The target is signal peptidase I from Enterococcus florum: MIYLCTFMLLGIGLHIYQVIYPEFMVDGDSMYPTFINEEQIKVKAHHQPKRWDVVVFQPPEESEETTYLKRIIGVPGDHIRYKDDQLYLNNIAVDDPFSENTDNFDIRRLLGIKKIPEGYYFVLGDNRGISKDSRLFGLVPEDNIIGIVAEGKDSYEENTGSD

The starting binder is a minibinder of 82 residues: MKKKPRPPSKAYRSVDPELTLVLISFTFILILAEAGVPPDSPLFIGAVIIHLALFIRYLRKKARQEELRKEHREKDEEWYRQ

Predicted structure:
């Protein structure tokens, strides 16, 4: 009896841990070199995403249980454009520490919006030249975001690129 | 190389908390048995029904995820062949 009760309590604890910190496996190259194919990632559920976070989400065009992995570049209120591999947030040049070669675009022309509305995010894969992301499927609703990658790869680095 | 975008990186659940629920529900049945709850009681029967429902749900989810991985892999392979 005591062993069964102990085992059940350990199981309940493990279940709670798995719900709070779900684990996923990466399948694909759109986040290369940050994440590689078959890499295991731990995700923090139920956190509000911030710019530069890597998120696991259900894409808006899919009604199935498909989940994608991408980095948040735009948050509500942002105007985003890239010109000559330079990110402009609200017409201010900002270093993109994860870009190596991002093609020109502007969300005004691309999506027909001046600024990202509340409750929506704009995402890019770190492998900019090959990633299928918000440039193709549009904005990601906050309700579609399952969680934020918990490892140190999700943080903005102060000194990336041209300083 | 053509200037086609690659398919998006996908993330598949590698640890499934629904399996943990199956184990918890099975352990609960064992606790009821050790406590002397009769197998024909509504409590025991209900626990078994819940456990089987959780197990079937887990199996369906796992089969669904495997099916999605196959579909995505086939789409990716077809996409690269062009």
């Amino acid at each position: 009896m005591i062993y069964l009760c102990t085992f059940m309590l350990l199981g309940i604890g493990l279940h709670i841990y798995q719900v709070i910190y779900p684990e996923f496996m990466v399948d694909g190259d759109s986040m290369y070199p940050t994440f590689i194919n078959e890499e295991q990632i731990k995700v923090k559920a139920h956190h509000q995403p911030k710019r530069w976070d890597v998120v696991v989400f259900q894409p808006p065009e899919e009604s199935e249980e498909t989940t994608y992995l991408k980095r948040i570049i735009g948050v509500p209120g942002d105007h985003i454009r890239y010109k000559d591999d330079q990110l402009y947030l609200n017409n201010i040049a900002v270093d993109d520490p994860f870009s190596e070669n991002t093609d020109n675009f502007d969300i005004r022309r691309l999506l027909g919006i001046k600024k990202i509305p509340e409750g929506y995010y704009f995402v890019l894969g770190d492998n900019r030249g090959i990633s299928k992301d918000s440039r193709l499927f549009g904005l990601v609703p906050e309700d579609n975001i399952i969680g934020i990658v918990a490892e140190g790869k999700d943080s903005y680095e102060e000194n990336t690129g041209s300083d | 190389m053509k200037k086609k975008p690659r398919p998006p990186s996908k993330a598949y659940r590698s640890v499934d908390p629904e399996l943990t629920l199956v184990l918890i529900s099975f352990t609960f049945i064992l606790i009821l048995a050790e406590a002397g709850v009769p197998p024909d009681s509504p409590l025991f029967i209900g626990a078994v029904i819940i456990h089987l429902a959780l197990f079937i749900r887990y199996l369906r989810k796992k089969a669904r995820q495997e099916e999605l991985r196959k579909e995505h892999r086939e789409k990716d392979e077809e996409w690269y062949r062009q």

The binder's strand pairs with the target's backbone around Met25, Asp27, Thr67 and Leu69, and the preceding loop reaches target Asp29 and Ile130. The binder's first helix lies along the target's largely hydrophobic N-terminal helix, while its second touches target Glu65 and Thr66. Every structure and binding verdict here comes from computation, not experiment.

What happens with glutamate in place of binder Ser9 and serine in place of Ile24? Ser9 hydrogen-bonds to the target's Gly28–Ser30 turn, and Ile24 rests against target Met8, Gly11 and Ile12.

Prediction: The modelled interaction gets weaker, and the candidate cannot be placed reliably. Glutamate may crowd the turn and serine may leave the helix underpacked, but their effects cannot be separated.

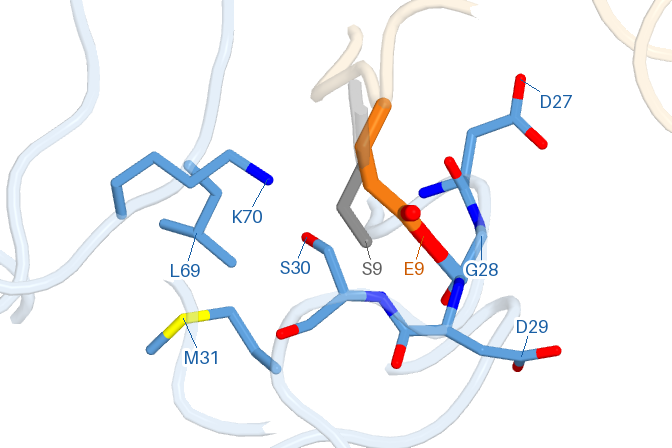
Glutamate in place of Ser9 near target Gly28, Asp29 and Ser30, with the old side chain gray, the new one orange and target residues blue. Throughout, dashed lines are the polar contacts of just the one model drawn; the text follows the consensus of the predictions, so the two can differ.

How does tryptophan fare in place of binder Arg6, a loop residue that forms a salt bridge with target Asp29 and touches target Ile130?

Prediction: Binding is essentially unchanged. Tryptophan still leans on Ile130, and the salt bridge seems dispensable at this stage.

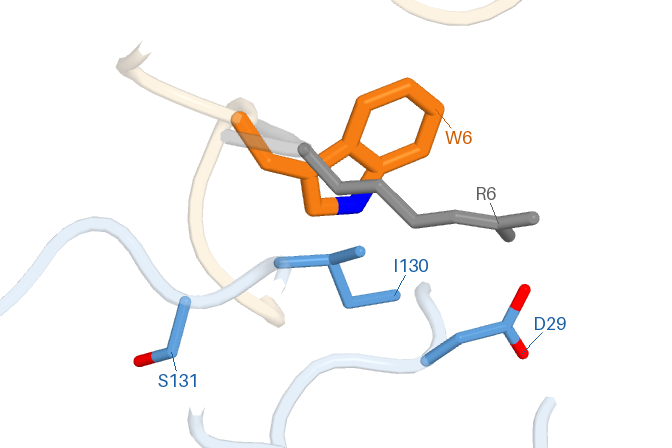
Tryptophan in place of Arg6, with target Asp29, Ile130 and Ser131.

What about tyrosine in place of binder Leu21, which meets target His15 from the first helix?

Prediction: The mutation is expected to destabilize the complex severely, and no dependable pose emerges. The larger, stiffer ring may not fit between the helices.

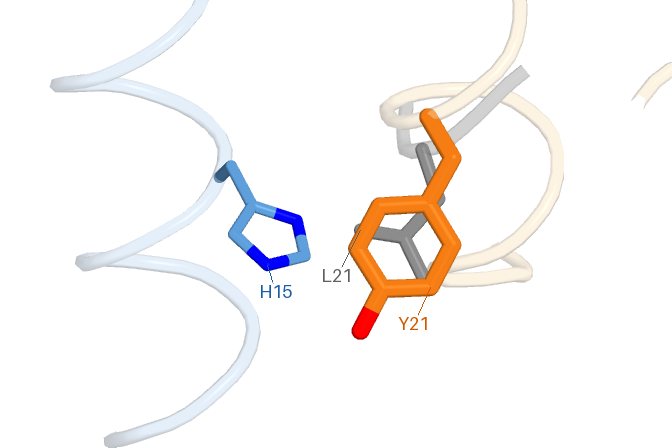
Tyrosine in place of Leu21, beside target His15.

What does alanine do in place of binder Ser14, which sits just past the strand, hydrogen-bonds to target Glu23 and Gln40, and touches target Phe24?

Prediction: Modelled binding stays about level. Alanine keeps the backbone bond to Glu23 and contacts the same neighbours, so the hydroxyl appears to add little.

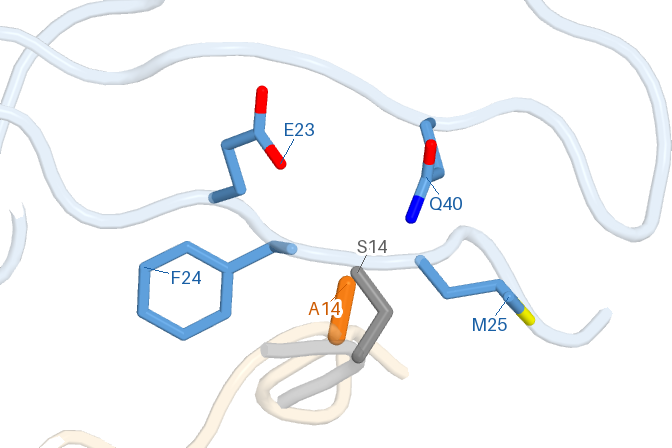
Alanine in place of Ser14, among target Glu23, Phe24 and Gln40.

What follows from arginine in place of binder Lys10, a strand residue that pairs with target Asp27 and lies against target Tyr68?

Prediction: The modelled interaction gets stronger, and this candidate becomes the current lead. The contacts stay the same and do not explain the gain.

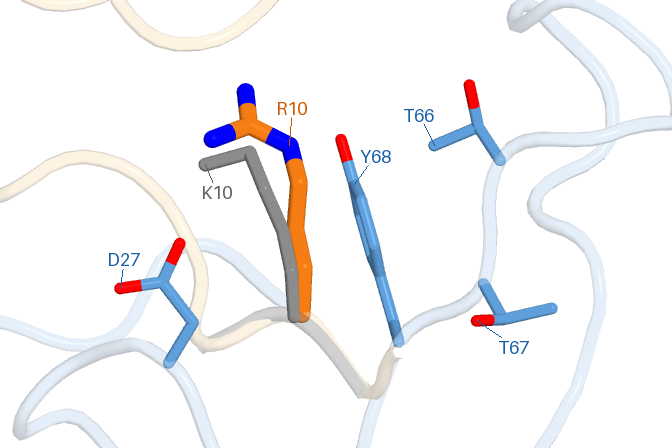
Arginine in place of Lys10, near target Asp27 and Tyr68.

How does phenylalanine do in place of binder Ile31, whose first-helix side chain meets target Met1, Leu4, Cys5 and Met8?

Prediction: This is expected to be a weaker binder. The ring reaches the same residues, but binder Ile24 loses target Met8, suggesting that the bulk disturbs packing further along.

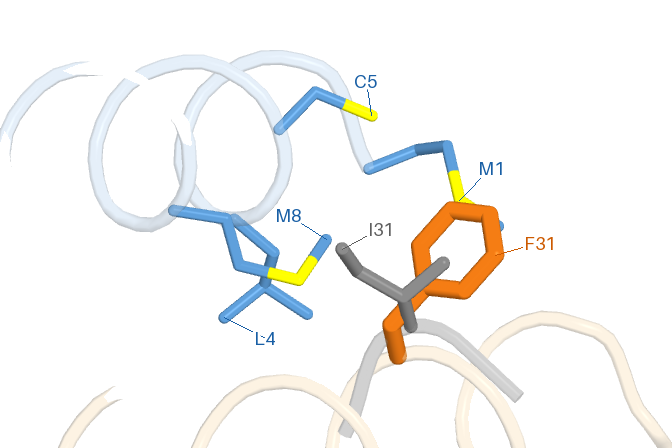
Phenylalanine in place of Ile31, against target Met1, Leu4, Cys5 and Met8.

What if arginine stands in place of binder Ala11, which pairs with target Thr67 and tucks against target Phe24 and Val56?

Prediction: Modelled binding is reduced. Pairing with Thr67 survives, but the hydrophobic contacts go, and binder Ser9 and Ser14 lose hydrogen bonds. A long, charged side chain probably cannot occupy this small recess.

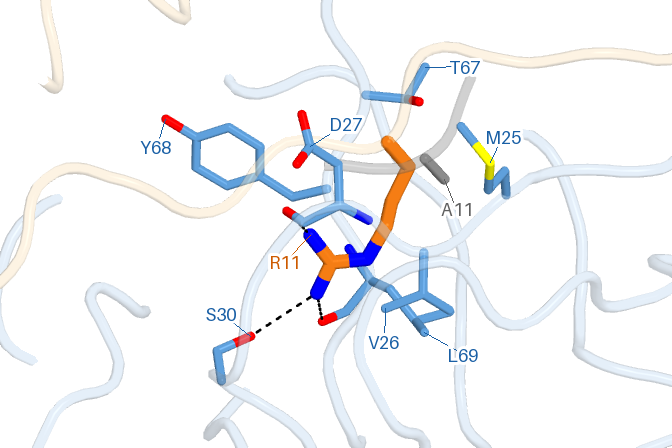
Arginine in place of Ala11, near target Met25, Val26, Thr67 and Leu69.

What comes of arginine in place of binder Asp16, which only grazes target Gln18 at the start of the first helix?

Prediction: The mutation is expected to stabilize the complex and joins the current lead. Arg16 forms a salt bridge with target Glu23, which likely outweighs the hydrogen bonds lost by binder Ser14.

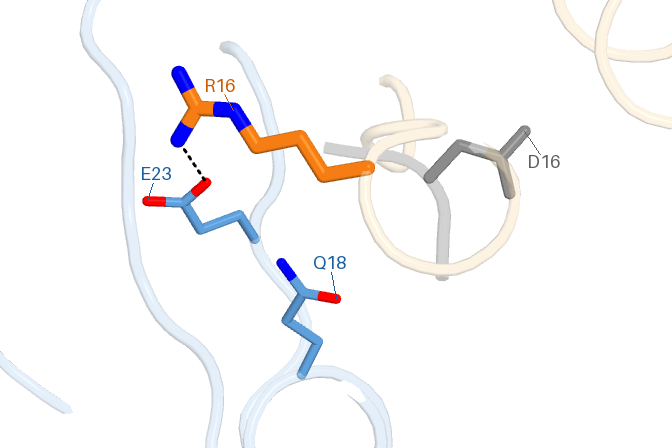
Arginine in place of Asp16, with target Gln18 and Glu23.

And asparagine in place of binder His72, which hydrogen-bonds to target Thr66 from the second helix?

Prediction: There is no real change in modelled binding. Asparagine scarcely reaches Thr66, so that bond seems to matter little.

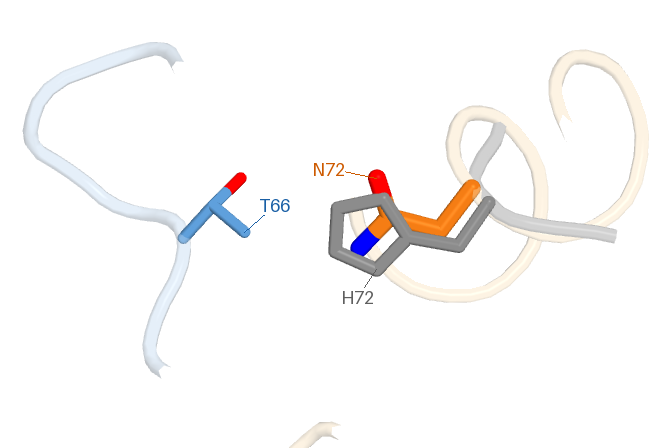
Asparagine in place of His72, beside target Thr66.

What is the effect of lysine in place of binder Pro5, a loop residue resting on target Leu136?

Prediction: Computed binding holds steady. Lysine merely brushes target Ile130, and binder Arg6 loses its backbone bond there, suggesting that this loop has some freedom.

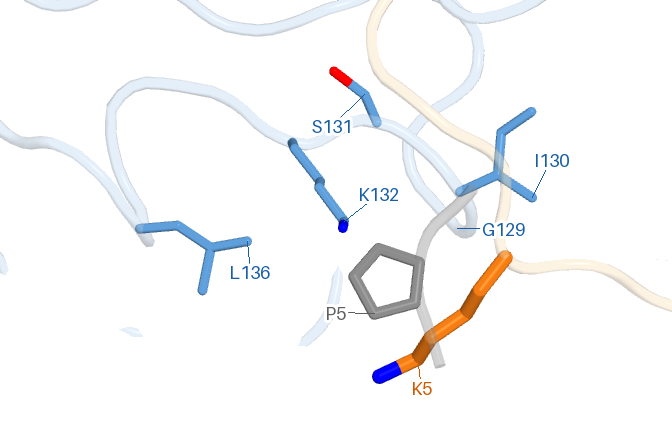
Lysine in place of Pro5, near target Ile130 and Leu136.

How about tyrosine in place of binder Ile24 with lysine in place of Leu68? Ile24 covers target Met8, Gly11 and Ile12, while Leu68, in the second helix, touches target Glu65.

Prediction: The modelled interaction gets much weaker. Tyr24 loses Gly11 and Lys68 hardly meets Glu65, although binder Arg69 gains salt bridges to target Asp27 and Glu38. The ring may fit poorly over the glycine, but either mutation could be responsible.

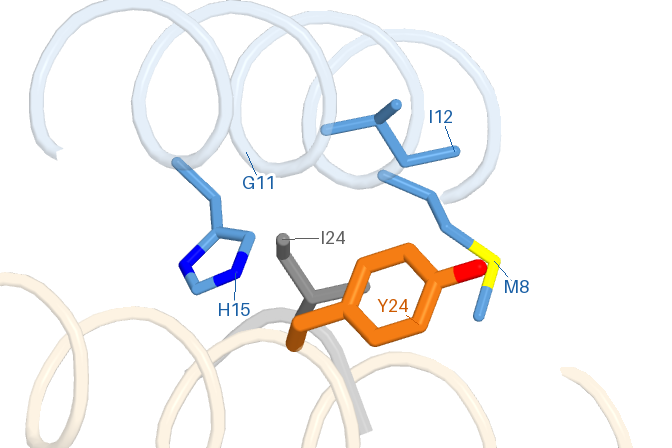
Tyrosine in place of Ile24, by target Met8, Gly11 and Ile12.

What happens with tyrosine in place of both binder Pro8 and Arg10? Both touch target Tyr68; Pro8 also meets target Lys132, and Arg10 pairs with target Asp27.

Prediction: Modelled binding is improved, and both mutations enter the current lead. Tyr8 adds a backbone bond to target Asp29, Tyr10 reaches target Thr66, and binder Arg6 moves its salt bridge to Asp27. Replacing proline frees a backbone NH, which may help, though neither mutation is tested alone.

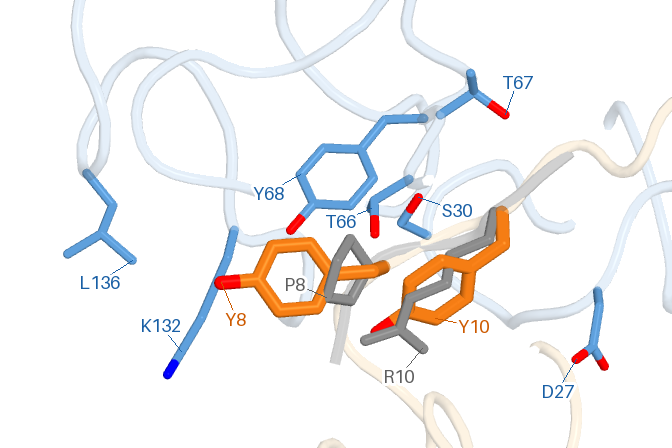
Tyrosines in place of Pro8 and Arg10, around target Asp27, Thr66, Tyr68 and Lys132.

How does lysine fare in place of binder Thr20, which sits against target Leu14 and His15 and hydrogen-bonds to target Gln18?

Prediction: This is expected to be a far weaker binder. Lys20 finds no lasting partner, and binder Pro17, Ile24 and Thr27 lose contacts. The compact threonine probably helps seat the whole helix.

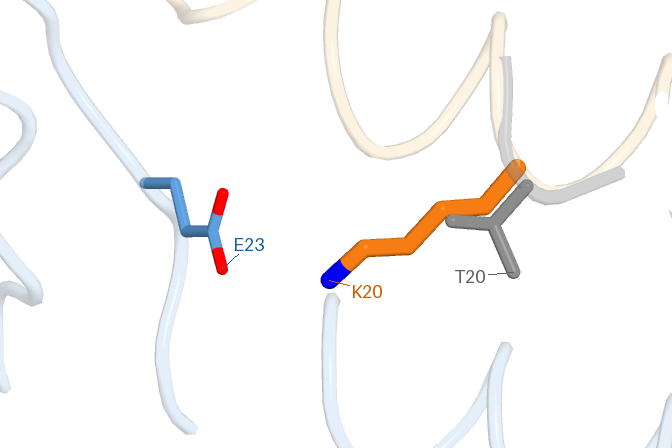
Lysine in place of Thr20, with target Glu23 and the old binder overlaid on the new pose.

What about valine in place of binder Tyr10 with tryptophan in place of His72? Tyr10 pairs with target Asp27 and touches target Thr66 and Tyr68, while His72 hydrogen-bonds to Thr66.

Prediction: The pair is expected to stabilize the complex, giving a new current lead. Val10 keeps Asp27 and Tyr68, Trp72 spreads over target Glu62, Thr66 and Tyr68, and binder Arg6 regains its salt bridge to target Asp29. Valine suits strands and may make room for tryptophan, but the credit cannot be divided.

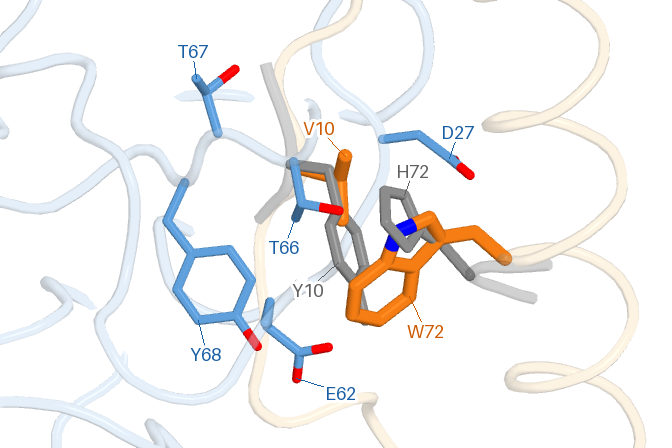
Valine in place of Tyr10 and tryptophan in place of His72, near target Asp27, Glu62, Thr66 and Tyr68.

What follows from lysine in place of binder Arg6 and glutamate in place of Lys75? Arg6 now bridges target Asp27 and Asp29 and hydrogen-bonds to target Asn37; Lys75, in the second helix, forms a salt bridge with target Glu62.

Prediction: Modelled binding is sharply reduced. Lys6 only skims target Ile130, Glu75 has no stable partner, and binder Trp72 loses Glu62. Since Arg6 was replaceable earlier, charge reversal near Glu62 is a plausible cause, though the arginine's newer contacts may also matter.

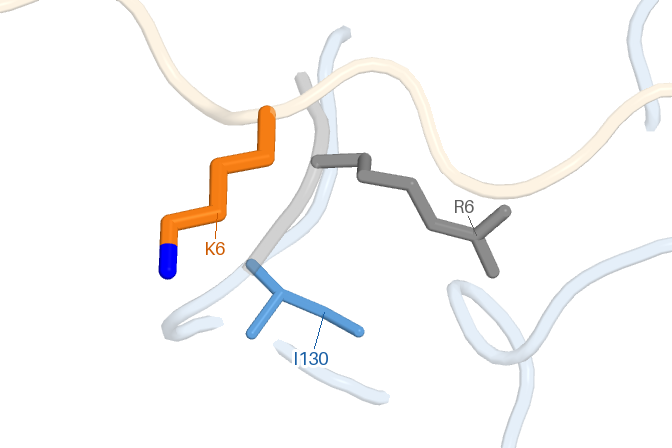
Lysine in place of Arg6, with target Ile130 and the old binder overlaid on the new pose.

What results from valine in place of binder Tyr12 and methionine in place of Leu30? Tyr12 pairs with and lies against target Met25, while Leu30 touches target Leu4 from the first helix.

Prediction: The modelled interaction becomes far weaker. Val12 keeps the backbone bond but loses the packing, Met30 still meets Leu4, and binder Arg6 loses its salt bridge to target Asp29. The missing ring may be to blame, but neither mutation is isolated.

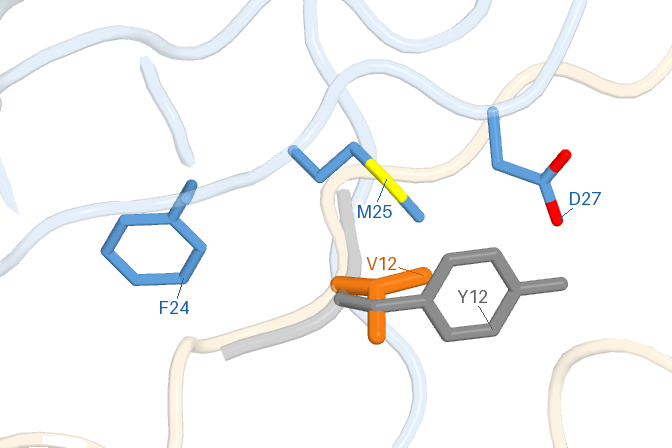
Valine in place of Tyr12, near target Phe24, Met25 and Asp27.

The best design overall carries Tyr8, Val10, Arg16 and Trp72, and is predicted to bind far more strongly than the start: MKKKPRPYSVAYRSVRPELTLVLISFTFILILAEAGVPPDSPLFIGAVIIHLALFIRYLRKKARQEELRKEWREKDEEWYRQ

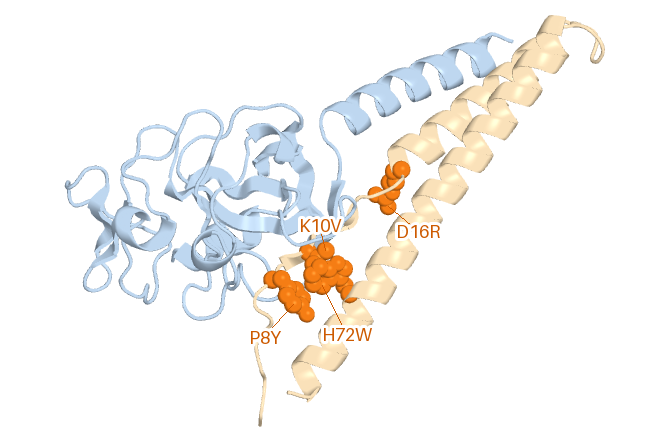
The whole final complex, with the target pale blue, the binder pale orange and side chains that differ from the start as orange spheres.

What does this target want from a binder? The predictions favor a backbone-paired strand with small Ala11 against target Phe24 and Val56. They also support keeping binder Ser9 and Tyr12, and adding Tyr8 and Val10 with Trp72 around target Tyr68, although that evidence comes from paired mutations.

Along the target's helix, the predictions favor compact Thr20 and aliphatic Leu21, Ile24 and Ile31 on the binder. Positive charge suits the acidic patches: most clearly binder Arg16 at target Glu23, and less certainly Arg6 at target Asp27 and Asp29 and Lys75 at target Glu62. Binder positions 5 and 14 appear tolerant. The changes to avoid are aromatic rings at binder positions 21, 31 and possibly 24, long charged side chains at 11 and 20, and probably negative charge at 75.